User: The target is a CdiI immunity protein domain-containing protein from an unclassified Amycolatopsis: MPMSRHFEDFLTAYCAAEEDLTDTAKILRQHPDSELAQRVRAEIDTVISDRLLTLDDARRLMSRTFRTPAEAAEWLAARRVEWFGP

The starting nanobody, numbered sequentially along its chain, is: QVQLVESGGGLVQAGGSLRLSCAASESISSIDPIGWFRQAPGPEREFVATIFISSGSTYYRNSVKGRFTISRDNAKNTVYLQMNNMKPEDTAVYYCAAVPVGPSSSSGGFFYWGQGTQVTVSS

Folding the sequences together gives this model.
Amino acid sequence: MPMSRHFEDFLTAYCAAEEDLTDTAKILRQHPDSELAQRVRAEIDTVISDRLLTLDDARRLMSRTFRTPAEAAEWLAARRVEWFGP
Amino acid sequence: QVQLVESGGGLVQAGGSLRLSCAASESISSIDPIGWFRQAPGPEREFVATIFISSGSTYYRNSVKGRFTISRDNAKNTVYLQMNNMKPEDTAVYYCAAVPVGPSSSSGGFFYWGQGTQVTVSS
Repeated sequence: MPMSRHFEDFLTAYCAAEEDLTDTAKILRQHPDSELAQRVRAEIDTVISDRLLTLDDARRLMSRTFRTPAEAAEWLAARRVEWFGP
Repeated sequence: QVQLVESGGGLVQAGGSLRLSCAASESISSIDPIGWFRQAPGPEREFVATIFISSGSTYYRNSVKGRFTISRDNAKNTVYLQMNNMKPEDTAVYYCAAVPVGPSSSSGGFFYWGQGTQVTVSS
């Protein structure tokens, strides 16, 4: 199953602009009940486990380059911990 | 529901300038972030510029850095995109987009888009 359009829009809006994603993390932690946070939380584990974030999507949506899909998934897993906790 | 209205698009010669406006139906202090995206002929919508309202931080796609400036006027609930030294590859429909923040009971959706404004840069 591919990533949803909403998750792609999240990556473009929140993860392309910043290098370290400090503002993104603050927003998600400050507004855990927002539709943004709820929808990202609901999908992110599948995106990570099923390696749905491809190298092409990372470049296209976020202007980020990874060597392998596993590296992209590991990067996203680290962000998940920062955003929503372990 | 946040409603966004873009304006300021049009036809411009290469090297010229345009200023786009995005008027929001709610206070932009309740939106974080708000930004500009564009879609050229083709399938993909791409990031152009974003402003994070709470921090004041601004971010730009590399190909527009130094040429485009995002700014805001909180009193007018408006975000601007000043586009200078425009190039034919800047031709696209430009959309502003906003994410409302705050208690979940006040949130209407995940990501709100305006209707878009056409920008055409002739060579």

Where does it sit?

Reply: On a mostly helical face. CDR1 meets target Tyr14, CDR2 reaches Asp23 and Ile27, CDR3 lies against His6, Asp9 and Leu36, and the framework covers Thr12 and Ala13. All structures and binding effects here are model predictions, untested by experiment.

User: What about a trial of asparagine in place of the binder's Ser57 and threonine in place of Ser105?

Reply: CDR2's Ser57 grazes target Asp23; CDR3's Ser105 has no steady contact. The predicted effect is positive, making this the current lead. Asn57 hydrogen-bonds to Asp23, while Thr105 brushes target Glu35. The amide's longer reach may help, though neither mutation is isolated.

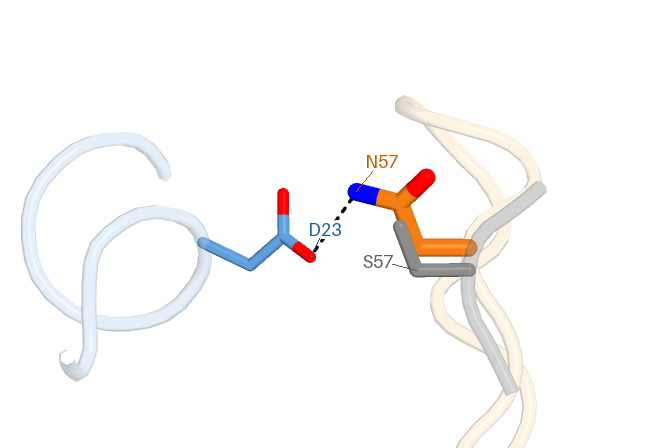
Asparagine in place of Ser57 beside Asp23, with old side chains gray, new ones orange and target residues blue. Only one of the repeated predictions is pictured each time, with dashes for its possible hydrogen bonds; some don't hold up in repeat predictions, and the text doesn't count them.

User: Leucine in place of Pro33?

Reply: This CDR1 proline packs against target Tyr14. The modelled interface deteriorates, so proline stays. Leucine adds target Ala13, but binder Asp32 loses its backbone hydrogen bond to Tyr14, perhaps because the ring was positioning it.

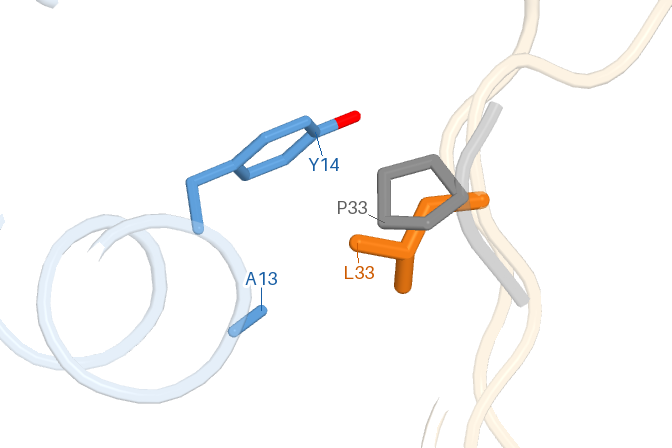
Leucine in place of Pro33, with target Ala13 and Tyr14.

User: Aspartate in place of Pro100?

Reply: Pro100, in CDR3, makes no lasting contact. The mutation is predicted to boost binding greatly and joins the current lead. Aspartate makes none either, but binder Ser104 and Gly108 gain hydrogen bonds to target Glu35 and His6, respectively. Removing the ring may let the loop resettle.

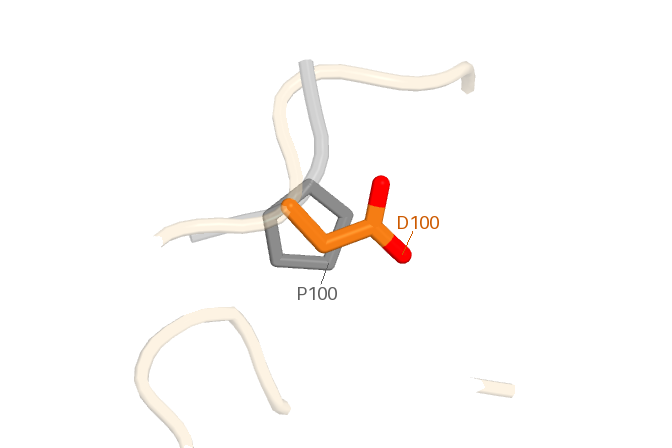
Aspartate in place of Pro100, with no target residue close enough to draw.

User: Valine in place of Phe52, asparagine of Gly102, histidine of Gly109 and leucine of Phe110?

Reply: Phe52 packs on target Tyr14, Asp23 and Ile27, and Phe110 on a patch including His6, Phe10 and Leu36; the glycines only skim the target. The predicted effect is strongly negative. Val52 loses Tyr14, Leu110 covers less, and binder Ser104's hydrogen bonds vanish. Smaller side chains may leave gaps, but blame cannot be assigned.

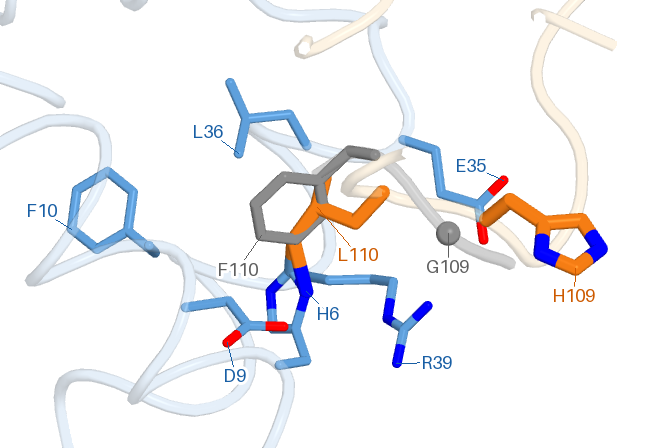
Leucine in place of Phe110 and histidine of Gly109, with target His6, Phe10 and Leu36.

User: Alanine in place of Pro103 and serine of Thr105?

Reply: Pro103 grazes target Asp33 and Ser34, and Thr105 grazes Glu35. The pair is predicted to be tolerated, without displacing the current lead. Ser105 hydrogen-bonds to Glu35 as binder Ser104 lets go, apparently an even trade.

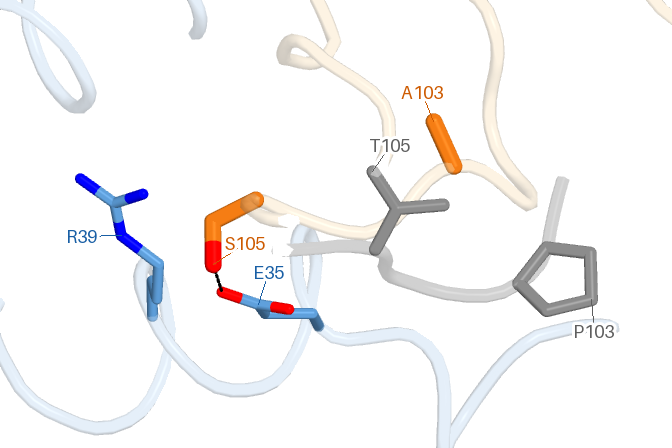
Serine in place of Thr105 and alanine of Pro103 near target Glu35 and Arg39, the old binder overlaid on the new pose.

User: Lysine in place of Pro33, leucine of Pro103, glutamine of Gly108 and isoleucine of Phe110?

Reply: Pro33 rests on target Tyr14, Pro103 skims Ser34, Gly108's backbone bonds to His6, and Phe110 covers the Leu36 patch. Together they are predicted to be very damaging. The pose shifts, and Lys33 gains a salt bridge to target Glu19, but Gln108 loses the His6 bond, possibly part of the cost.

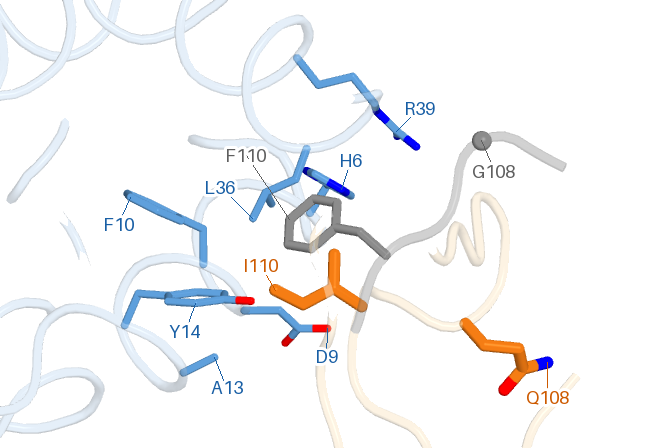
Isoleucine in place of Phe110 and glutamine of Gly108, with target His6, Asp9 and Leu36.

User: Histidine in place of Phe52 and tryptophan of Phe110?

Reply: Phe52's contacts include target Ile27; Phe110's include Asp9 and Arg39. The modelled interface deteriorates sharply. All three contacts go, despite new hydrogen bonds from His52 to target Glu19 and Trp110 to His6. Polar bonds may compensate poorly for lost packing.

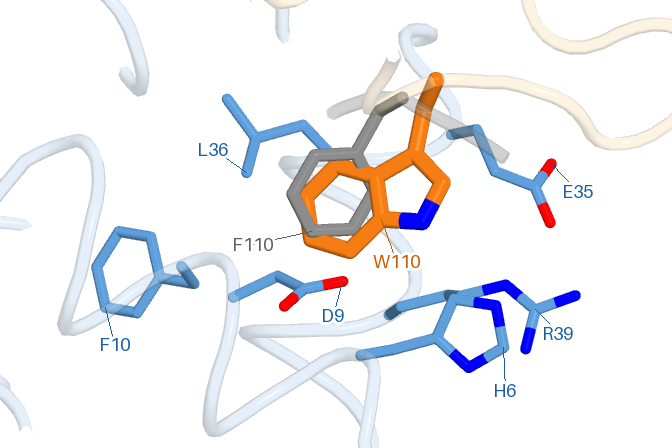
Tryptophan in place of Phe110, with target His6, Phe10 and Leu36.

User: Glycine in place of Val99, aspartate of Gly102, arginine of Gly108 and tryptophan of Phe111?

Reply: Val99 packs on target Tyr14, Gly102 skims Glu35, Gly108 bonds to His6, and Phe111 covers Asp9, Thr12 and Ala13. This set is predicted to diminish binding greatly. Gly99 hardly reaches Tyr14, neither new charge finds a partner, and Trp111 trades Thr12 for Tyr14. Moving the glycines around may distort CDR3.

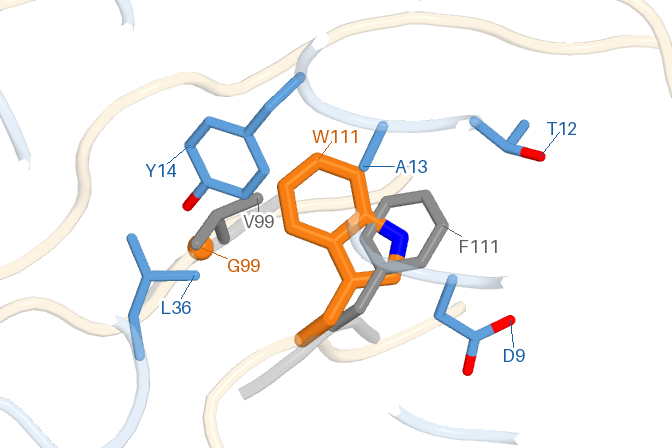
Tryptophan in place of Phe111 and glycine of Val99, with target Asp9, Ala13 and Tyr14.

User: Leucine in place of Ile31, Pro33 and Phe111, with proline in place of Val99?

Reply: Ile31 has no steady contact, Pro33 and Val99 meet target Tyr14, and Phe111 covers Asp9, Thr12 and Ala13. The combination is predicted to be advantageous and becomes the current lead. In a shifted pose, Leu111 keeps that packing and adds a backbone hydrogen bond to Asp9, Pro99 holds Tyr14, and Leu33 adds Ala13. Leu33 alone was unfavorable earlier, so it may depend on these partners or simply be outweighed.

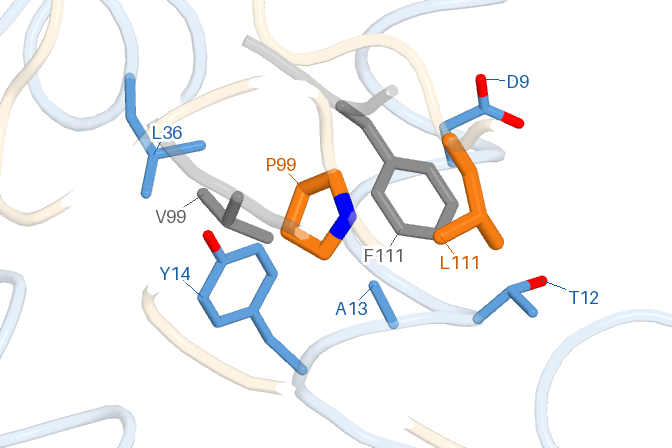
Leucine in place of Phe111 and proline of Val99, with target Asp9, Ala13 and Tyr14.

User: Isoleucine in place of Leu33 and methionine of Pro99?

Reply: Both touch target Tyr14, and Leu33 also Ala13. The predicted effect is heavily negative. Ile33 keeps those contacts and Met99 adds more, so packing there hardly explains it; losing proline's rigidity might.

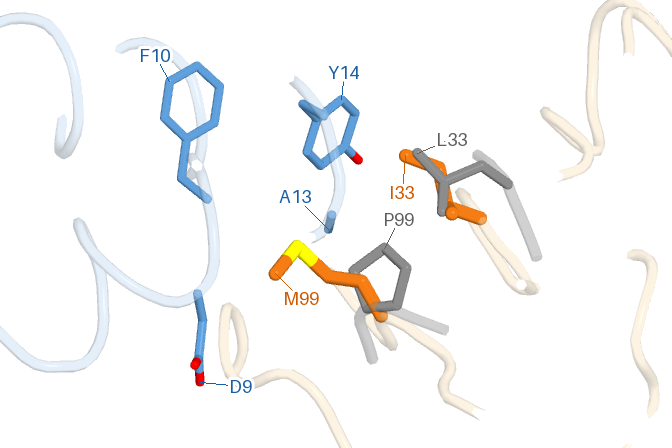
Methionine in place of Pro99 and isoleucine of Leu33, with target Asp9, Ala13 and Tyr14.

User: Asparagine in place of Asp32, lysine of Asn57, serine of Thr105 and phenylalanine of Gly108?

Reply: Asp32 hydrogen-bonds to target Tyr14, Asn57 to Asp23, and Gly108 to His6 and Arg39; Thr105 grazes Glu35. The modelled interface deteriorates badly. Asn32 keeps its bond, but Lys57, despite its complementary charge, and Phe108 lose theirs, a plausible cause.

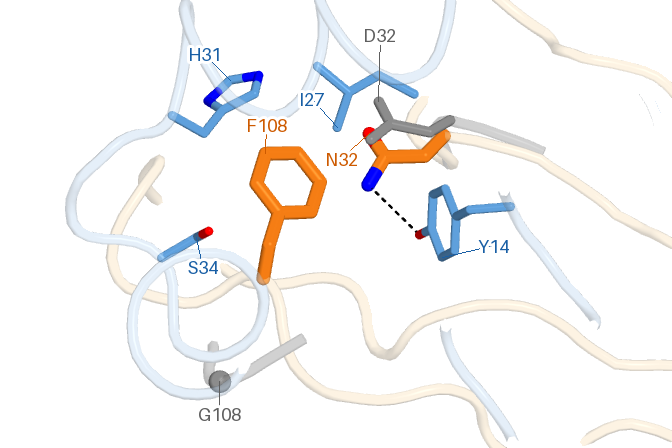
Phenylalanine in place of Gly108 and asparagine of Asp32, with target Tyr14, Ile27 and His31, the old binder overlaid on the new pose.

User: Leucine in place of Phe110, alone?

Reply: Phe110 now packs on target Arg5 and His6. The predicted effect is neutral, and the current lead stands. Leucine packs on His6, Asp9, Phe10 and Tyr14, and its backbone bonds to Asp9, suggesting this pose needs no aromatic ring here.

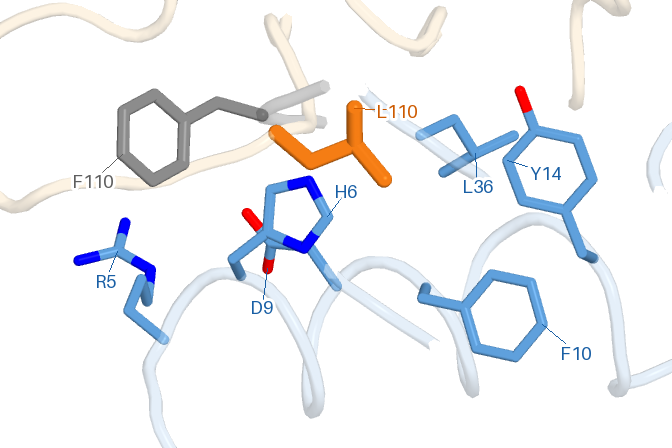
Leucine in place of Phe110, with target Arg5, His6 and Phe10.

User: Lysine in place of Leu33, serine of Asn57, proline of Asp100 and phenylalanine of Leu111?

Reply: Leu33 and Leu111 share target Ala13, Asn57 bonds to Asp23, and Asp100 has no steady partner. The set is predicted to be severely damaging. No reliable pose emerges, so contacts cannot explain it, though restoring Pro100 reverses a large predicted gain.

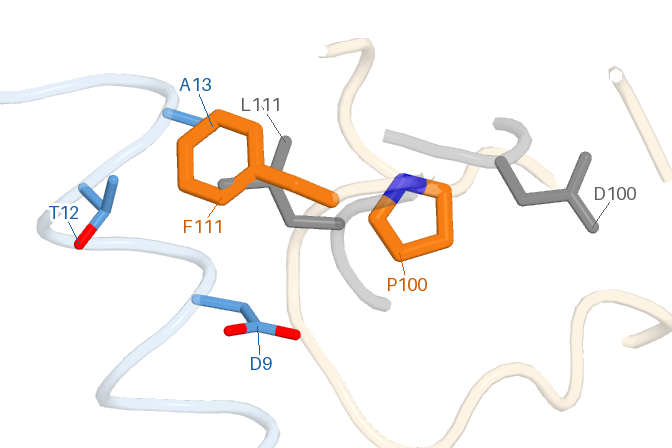
Phenylalanine in place of Leu111 and proline of Asp100 near target Asp9, Thr12 and Ala13, overlaid on the earlier pose.

User: Leucine in place of Gly108 and lysine of Leu111?

Reply: Gly108's backbone bonds to target His6 and Arg39; Leu111 packs on Asp9, Thr12 and Ala13. The pair is predicted to diminish binding sharply. The pose moves, Leu108 swaps hydrogen bonds for packing, and Lys111 loses steady contact. A charge probably suits the Ala13 surface poorly.

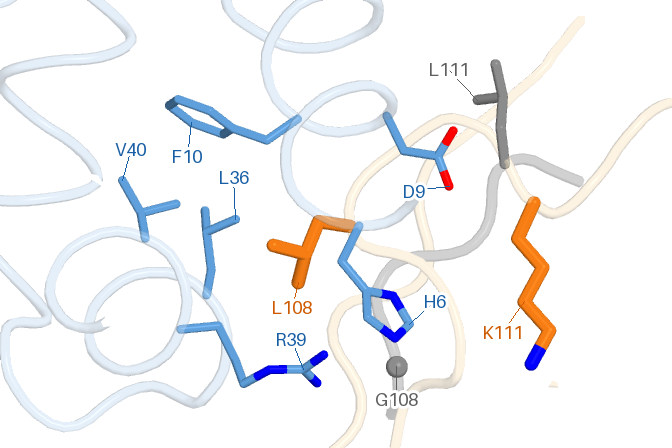
Leucine in place of Gly108 and lysine of Leu111, with target His6, Asp9 and Arg39, the old binder overlaid on the new pose.

User: Alanine in place of Pro99?

Reply: Pro99 rests against target Tyr14. The predicted effect is strongly negative. Alanine keeps that contact, but binder Leu111 loses its bond to target Asp9, suggesting proline shapes this version of CDR3.

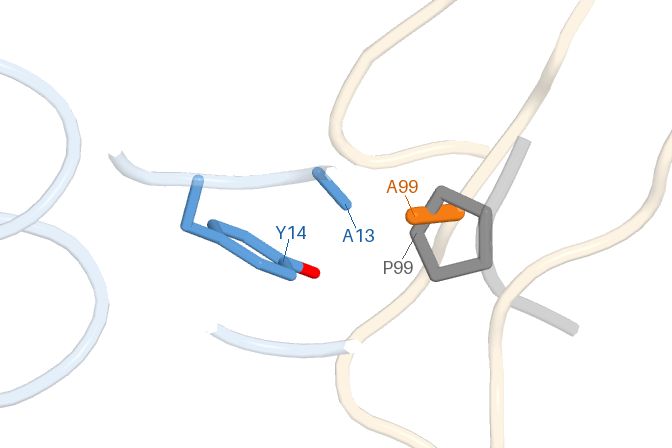
Alanine in place of Pro99, with target Ala13 and Tyr14.

User: Glutamate in place of Phe52?

Reply: Phe52 packs on target Asp23 and Ile27. The mutation is predicted to be highly damaging. The model finds no dependable pose; a carboxylate would plausibly repel Asp23 and cover Ile27 poorly.

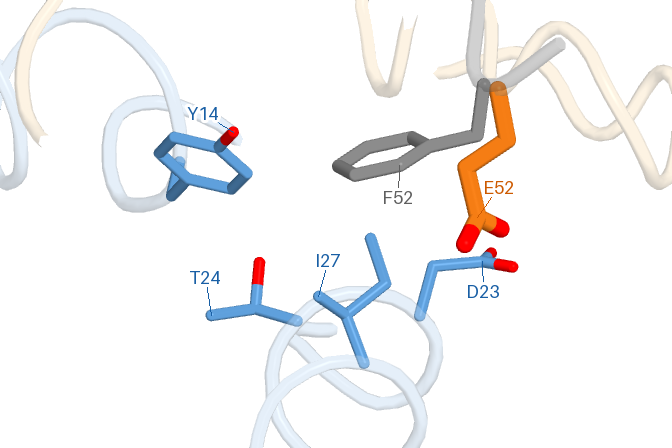
Glutamate in place of Phe52 near target Asp23 and Ile27, overlaid on the earlier pose.

User: Which design comes out best?

Reply: The one carrying Leu31, Leu33, Asn57, Pro99, Asp100, Thr105 and Leu111, predicted to bind far better than the start: QVQLVESGGGLVQAGGSLRLSCAASESISSLDLIGWFRQAPGPEREFVATIFISSGNTYYRNSVKGRFTISRDNAKNTVYLQMNNMKPEDTAVYYCAAPDVGPSTSSGGFLYWGQGTQVTVSS

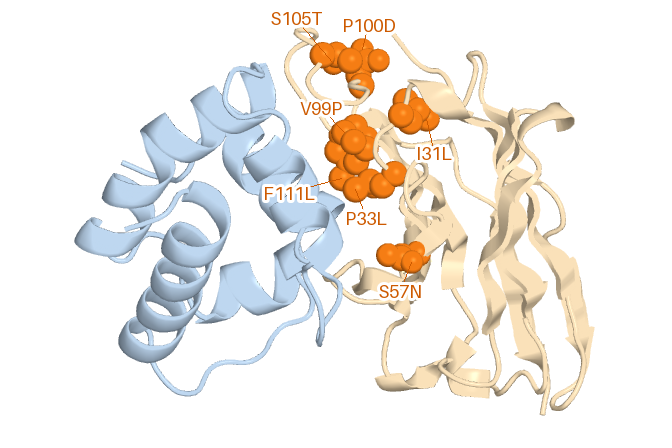
The final complex, target pale blue and binder pale orange, with changed side chains as orange spheres.

User: What does this target want from a binder?

Reply: The predictions favor nonpolar side chains over target Thr12, Ala13 and Tyr14, supplied by binder Leu33, Pro99 and Leu111, with Asp32 hydrogen-bonding to Tyr14. Around target Asp23, they favor hydrogen-bond donors Ser55, Asn57 and Tyr59, with Phe52 covering Ile27. Binder position 110 accepts phenylalanine or leucine against target His6.

In CDR3, they favor proline at 99 in this pose, aspartate over proline at 100, and glycine at 108, although its replacements never came alone. They argue against glutamate at 52 and, less certainly, lysine at 33, 57 or 111.